Swapping side chains on a nanobody against HopPmaJ

The target is the type III effector HopPmaJ(Pto), from Pseudomonadota: MTDFQQAQTEFLQQLEQDDHVFANTLAFIEQWYDFTPSAFQNGSVANAVDQNQGSCKVFALSQLLELTKEQTLQCFGEHYRDVLATPDVDNHHNLRRVLAEGTGNITFASFPLVVKA

The starting binder is this nanobody, numbered sequentially along its chain: QVKLEESGGGLVQAGGSLRLSCAASGRTFDSYEMGWFRQTPGKERELVAAINWLGRPTHYADSVKGRFTISRDNAKSTVYLQMNSLKPEDTAVYYCAAKSLLETTTYWGPGTQVTVSS

Computed backbone of the complex, before any changes:
């Protein structure tokens, strides 16, 4: 098992923990992937290349690792928990769209993640 | 949402140094990209320096490279701009900015005046 495969397995196990935070997801991506900012569409939520690039990273990771809806939301850590606790707040549009509709219909202008060499 | 407040500006002689601080209040400071901008009357705001959430500087304006250093202390929710070898051309209002990785809003501080006399 490669170091990357082991880190991936450990990351996926950590997603299920109540103490997983968004910074843990960012650190995993930064360690194993090169990121290039991209515009992306998340259902009806449009994101320019200079917007929401944390969501850009998570959604690209979700497609590469074939994450479930729940795993994808868990990548956002405390922000996912905040969204669940605040159903009437008009924020975190990317998370709220995925919560309501799942991970389908997410497209990128240019795919933003490449595994590091 | 995050609230930003700059401090450390003032009057300094050319060749001198100042250290600007930007205190952030609110949740999740460690998931924000932070930057310092400056503006002189009649000109657009110029990005001076930027730093990512890991504490790695990601940009310096050419006019400040080698003289200015951006840093952050996530435990104190504070971003710094160390300004050395100041020139009269550095005179401006300096603004701290925070950009969320998960929202479209950029938050700005009210700004602090830096004046470099000849």
């Amino acid at each position: 098992m490669t170091d990357f495969q082991q880190a991936q397995t450990e990351f996926l196990q950590q997603l299920e923990q109540d103490d997983h935070v968004f910074a843990n997801t960012l650190a995993f991506i930064e360690q194993w992937y090169d990121f290039t900012p991209s515009a992306f569409q998340n259902g009806s939520v449009a994101n320019a290349v200079d917007q929401n690039q944390g969501s850009c990273k998570v959604f690209a990771l979700s497609q590469l690792l074939e994450l479930t809806k729940e795993q994808t939301l868990q990548c956002f850590g405390e922000h996912y928990r905040d969204v669940l606790a605040t159903p009437d707040v008009d924020n975190h549009h990317n998370l709220r769209r995925v919560l309501a509709e799942g991970t389908g219909n997410i497209t990128f202008a240019s795919f933003p993640l490449v595994v590091k060499a | 949402q995050v609230k930003l407040e700059e401090s450390g500006g003032g009057l300094v002689q050319a060749g001198g140094s100042l250290r600007l601080s930007c205190a952030a209040s609110g949740r999740t400071f460690d998931s924000y990209e932070m930057g310092w901008f400056r503006q002189t009357p009649g000109k657009e705001r110029e990005l001076v320096a930027a730093i990512n959430w890991l504490g790695r500087p990601t940009h310096y304006a050419d006019s400040v490279k080698g003289r200015f250093t951006i840093s952050r202390d996530n435990a104190k929710s504070t971003v710094y701009l160390q300004m050395n070898s100041l020139k009269p051309e550095d005179t401006a209002v300096y603004y701290c900015a925070a950009k969320s990785l998960l929202e479209t809003t950029t938050y700005w501080g009210p700004g602090t005046q830096v004046t470099v006399s000849s």

Every structure and outcome here is a computed prediction, untested by experiment.

What do R56K and L101K together do to predicted affinity? The binder's Arg56, in CDR2, forms a salt bridge with target Glu30. Its Leu101, in CDR3, packs against target Phe22 and Leu26 and makes backbone hydrogen bonds with target Gln53 and Gly54.

Prediction: Affinity falls sharply, and no reliable pose emerges. Putting a charge against a greasy patch is a plausible cause, though the swaps cannot be separated.

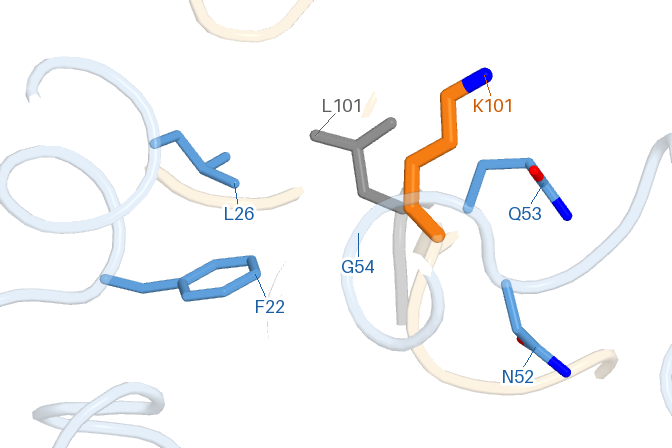
L101K near target Phe22, Leu26 and Gly54, with the old side chain in gray, the new one in orange and target residues in blue. These views use one predicted model apiece and draw its polar contacts as dashes; only those that persist from model to model count as bonds in the text.

Is a colleague right to suspect that L102Y weakens modelled binding? The binder's Leu102, in CDR3, nestles among target Phe22, Gly54, Ser55, Phe76, His79 and His92.

Prediction: Yes, binding weakens, and the mutant's placement is uncertain. Tyrosine's ring and hydroxyl may be too much for this pocket.

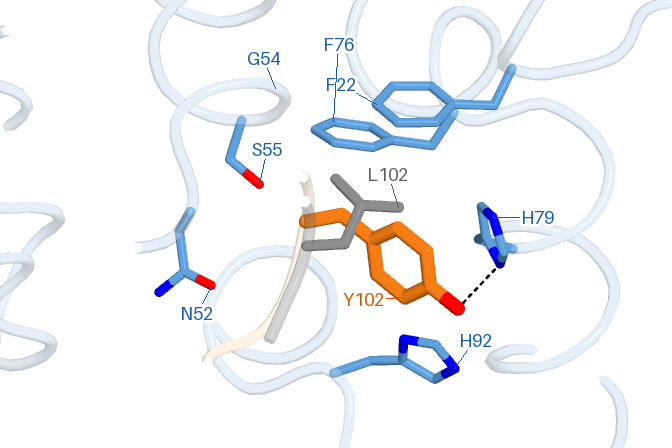
L102Y among target Phe22, Phe76, His79 and His92.

Is binding expected to get worse or better with W53F and T104I? The binder's Trp53, in CDR2, rests on target Leu26, and its Thr104, in CDR3, on target Gln51.

Prediction: Better, most likely, and both swaps are kept. The binder's Phe53 touches target Leu26 and Ala27, and Ile104 stays on Gln51, while Leu101 loses touch with Leu26. The smaller ring may sit more comfortably on the helix, but either swap could be responsible.

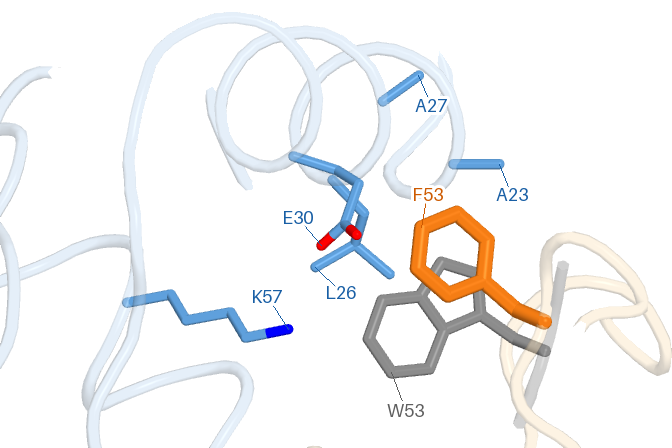
W53F beside target Leu26 and Ala27.

Which way does computed affinity move with L102Y on this updated design? The binder's Leu102 still occupies the pocket around target Phe22, Phe76 and His79.

Prediction: Steeply downward, again without a trustworthy pose. Changes elsewhere have apparently made no room for tyrosine.

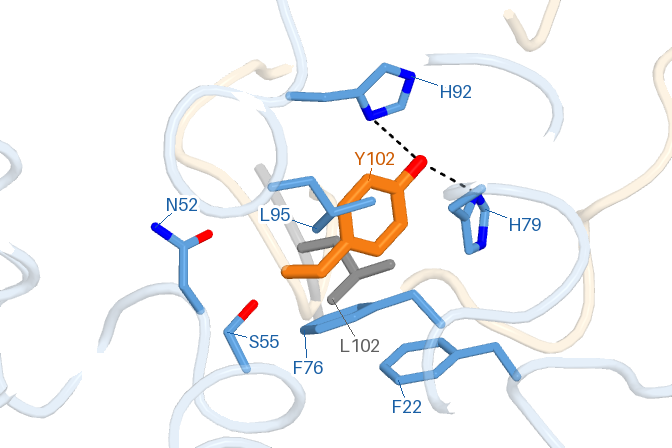
L102Y with target Phe22, Phe76, His92 and Leu95.

What is the effect of L102N? This swap gives the binder a polar side chain of roughly leucine's size where it meets target Phe22 and Phe76.

Prediction: Affinity drops a long way, and the complex cannot be modelled with confidence. Together with tyrosine, this suggests the pocket needs both the right size and a hydrophobic surface.

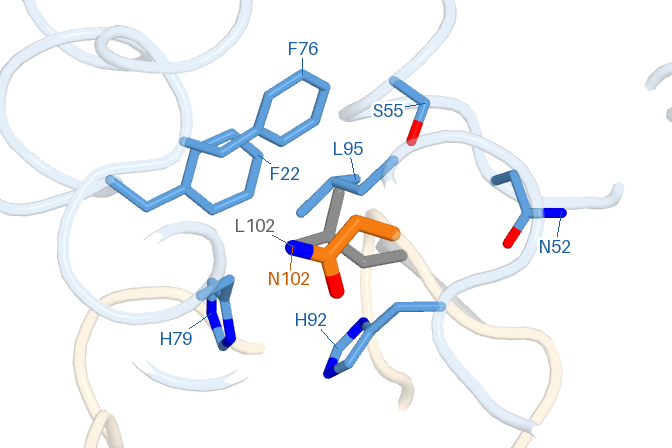
L102N among target Phe22, Phe76 and His79.

Is the E103Y mutant predicted to bind more poorly than the best design so far? The binder's Glu103, in CDR3, hydrogen bonds through its backbone to target Asn52. It also lies against target Asn91 and His92, bonding to the histidine's backbone and side chain.

Prediction: Yes, far more poorly, with no dependable pose. A rigid, neutral ring probably cannot reproduce the carboxylate's hydrogen bonds.

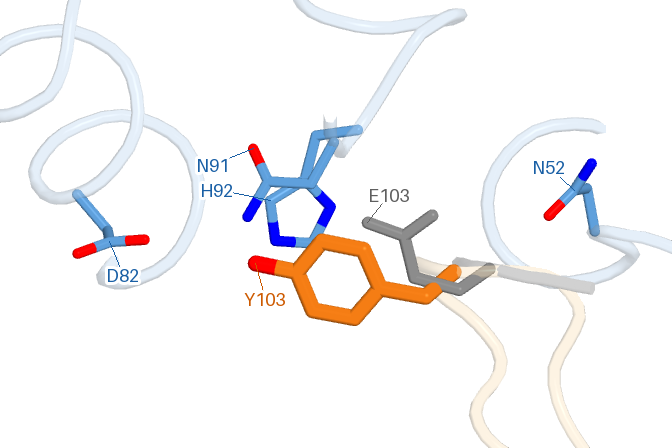
E103Y, laid onto the earlier design's pose, near target Asn52, Asn91 and His92.

Is modelled binding better or worse with F53Q? The binder's Phe53 lies on the target helix at Leu26 and Ala27.

Prediction: Most likely neither, so phenylalanine stays. The binder's new glutamine keeps the Leu26 contact but loses Ala27, and its Ser31 gains a hydrogen bond to target His79. An aromatic ring seems optional here.

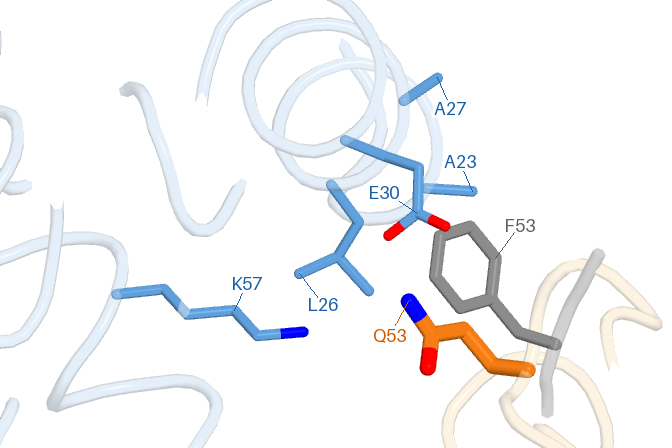
F53Q beside target Leu26 and Ala27.

Where does E103D take predicted affinity? It keeps the binder's negative charge but shortens the side chain that reaches target Asn91 and His92.

Prediction: Downward, so glutamate stays. Aspartate retains the bonds to target Asn52 and the His92 backbone, but loses the packing and the bond to the histidine side chain. Reach appears to matter as well as charge.

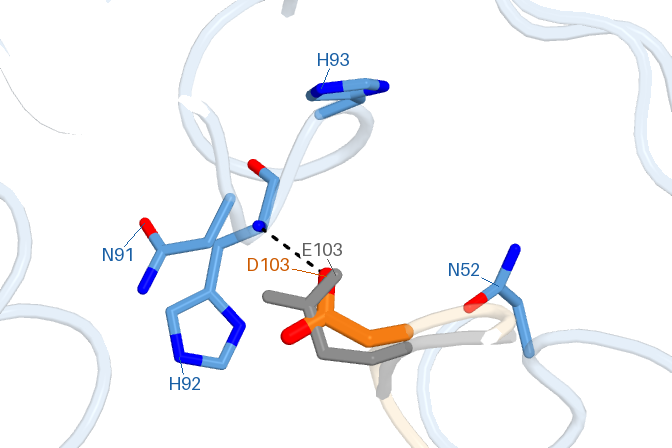
E103D near target Asn52, Asn91 and His92.

How does T28S affect computed affinity? The binder's Thr28, in CDR1, leans on target Glu78 and His79.

Prediction: Affinity increases, and the swap is carried forward. Ser28 trades that packing for a hydrogen bond to Glu78, and the binder's Asp30 settles against target Ala23. Shedding the methyl group may free the hydroxyl to face the carboxylate.

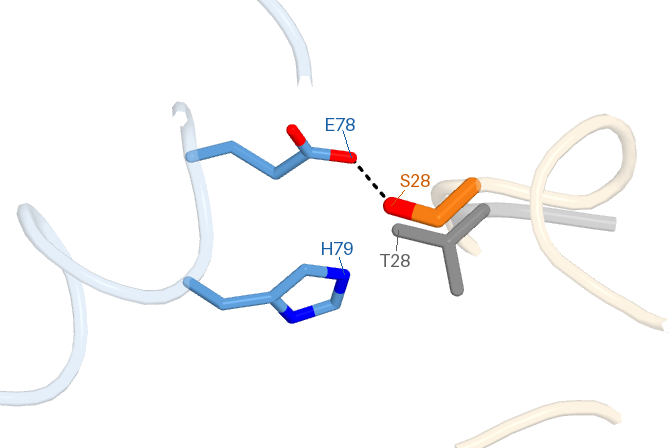
T28S next to target Glu78 and His79.

Is it fair to expect weaker binding from L54N? The binder's Leu54, in CDR2, packs against target Glu30.

Prediction: No, modelled binding is much stronger, and this becomes the best design so far. The binder's Asn54 only grazes Glu30, while its Phe53 now touches that residue and Ser31 hydrogen bonds to target His79. Its Asp30 also comes near target Glu78, a pairing of like charges. Taking a greasy group away from an acid may help, although the direct contact explains little of so large a gain.

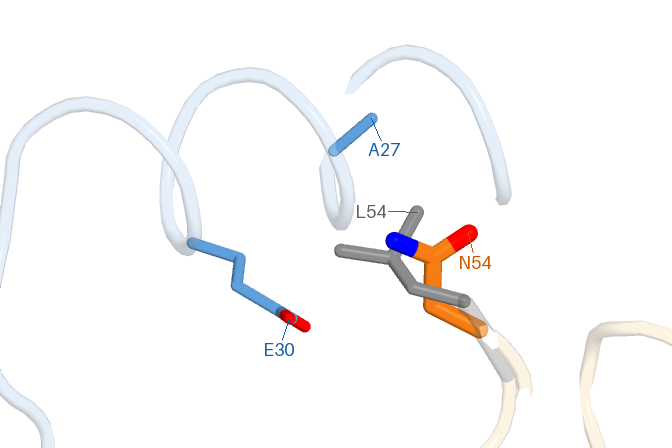
L54N near target Ala27 and Glu30.

Do R56Y and L101D make predicted binding worse or better? The binder's Arg56 still pairs with target Glu30, and its Leu101 rests on target Phe22, with backbone bonds to target Gln53 and Gly54.

Prediction: Much worse, most likely, with no convincing pose. The mutant gives up a salt bridge and puts a charge at a hydrophobic contact. Either could be costly, and neither position has been changed alone.

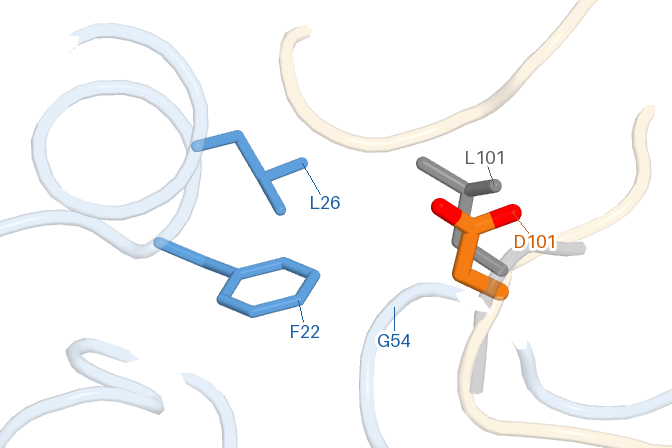
L101D near target Phe22, Leu26 and Gly54.

In which direction does S31T shift modelled affinity? The binder's Ser31, in CDR1, hydrogen bonds to target His79.

Prediction: Downward, and serine is retained. Thr31 packs on target Phe22 but loses the hydrogen bond. The binder's Asp30 leaves target Ala23, although Leu101 regains target Leu26. The added methyl may push the hydroxyl out of position.

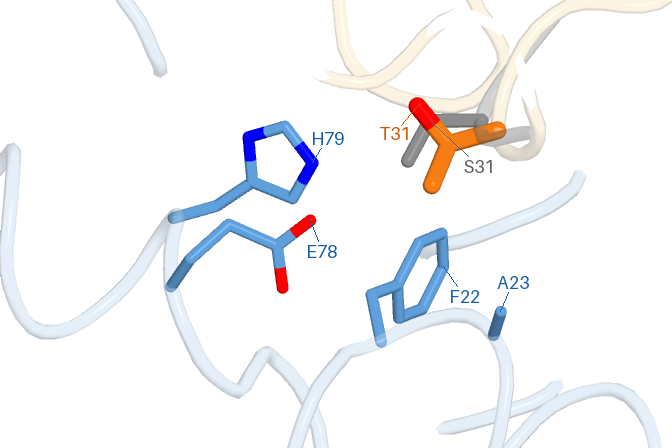
S31T among target Phe22, Ala23 and His79.

What is P57S expected to do to affinity? The binder's Pro57, in CDR2, has no lasting contact with the target.

Prediction: Affinity increases, and the swap is kept. Ser57 also stays clear of the target, so contacts do not explain the gain. Releasing proline's backbone constraint might let the loop settle differently.

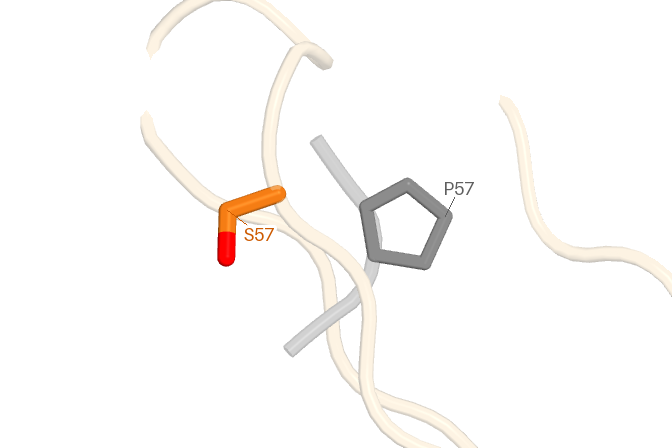
P57S, with no target residue close enough to be drawn.

Would a colleague be right that S31I is predicted to bind less well than the best design so far? The binder's Ser31 now touches target Phe22 as well as hydrogen bonding to His79.

Prediction: Yes, and by a wide margin. Ile31 packs on both residues but cannot make the hydrogen bond. The binder also loses its contacts from Ser28 to target Glu78, Asp30 to Ala23 and Phe53 to Ala27. As with threonine, branched bulk seems to unseat the neighbors.

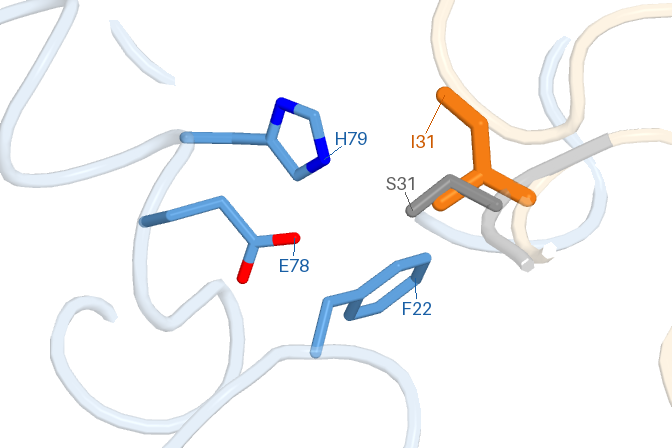
S31I beside target Phe22, Glu78 and His79.

Does computed binding improve or worsen with D30Q and L102K? The binder's Asp30, in CDR1, touches target Ala23 and sits near the like charge of Glu78. Its Leu102 fills the pocket by target Phe22 and Phe76.

Prediction: It most likely worsens greatly, and no pose is reliable. Burying lysine is the likelier problem, given the other swaps at 102, but D30Q may contribute.

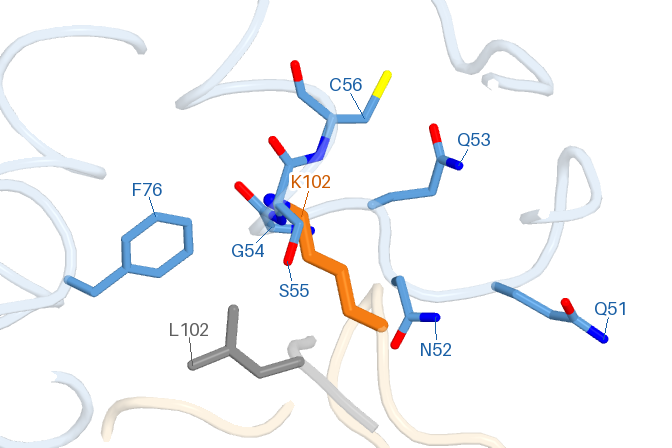
L102K, laid onto the earlier design's pose, near target Gly54, Ser55 and Phe76.

Which way does predicted affinity go with D30P and F53M? The binder's Asp30 lies by target Ala23 and Glu78, and its Phe53 on target Leu26 and Ala27.

Prediction: Far downward, with no well-defined pose. Since position 53 tolerates glutamine, proline distorting CDR1 is a reasonable guess, but the pair does not prove it.

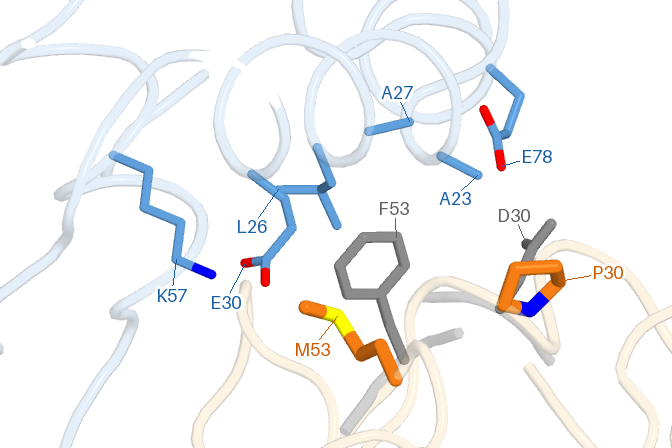
F53M and D30P with target Ala23, Leu26, Ala27 and Glu78.

The best design overall carries T28S, W53F, L54N, P57S and T104I. It has a confidently modelled interface and is predicted to bind far better than the start.

Its sequence is: QVKLEESGGGLVQAGGSLRLSCAASGRSFDSYEMGWFRQTPGKERELVAAINFNGRSTHYADSVKGRFTISRDNAKSTVYLQMNSLKPEDTAVYYCAAKSLLEITTYWGPGTQVTVSS

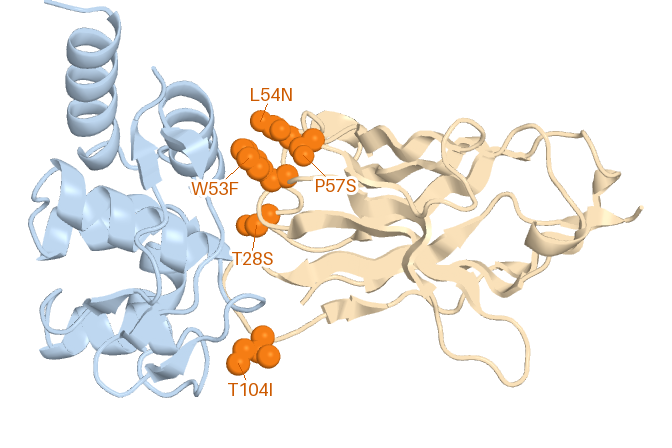
The final complex, with the target in pale blue, the binder in pale orange and the changed side chains as orange spheres.

What does this target want? In the binder's CDR3, the predictions favor leucine at 102, in the pocket around target Phe22, Phe76 and His79, and a full-length glutamate at 103 to reach target His92. Alongside them, the binder's Leu101 covers target Phe22, Lys99 bonds to the target's Asp50 backbone, and Ile104 rests on target Gln51.

In CDR1, they favor small hydroxyl side chains: serine at 28 for target Glu78 and at 31 for target His79, next to the salt bridge from binder Arg27 to target Asp82. In CDR2, they favor asparagine over leucine at 54, and serine over proline at 57. In the final model, the binder's Asn52 and Asn54 hydrogen bond to target Glu30, and the earlier Arg56 salt bridge is absent. Binder position 53, over target Leu26, accepts phenylalanine or glutamine.

The predictions argue against bulky or polar replacements at binder position 102, a shorter or aromatic side chain at 103, and branching at 31. Charges at 101 and proline at 30 also look risky, though they appear only in paired swaps.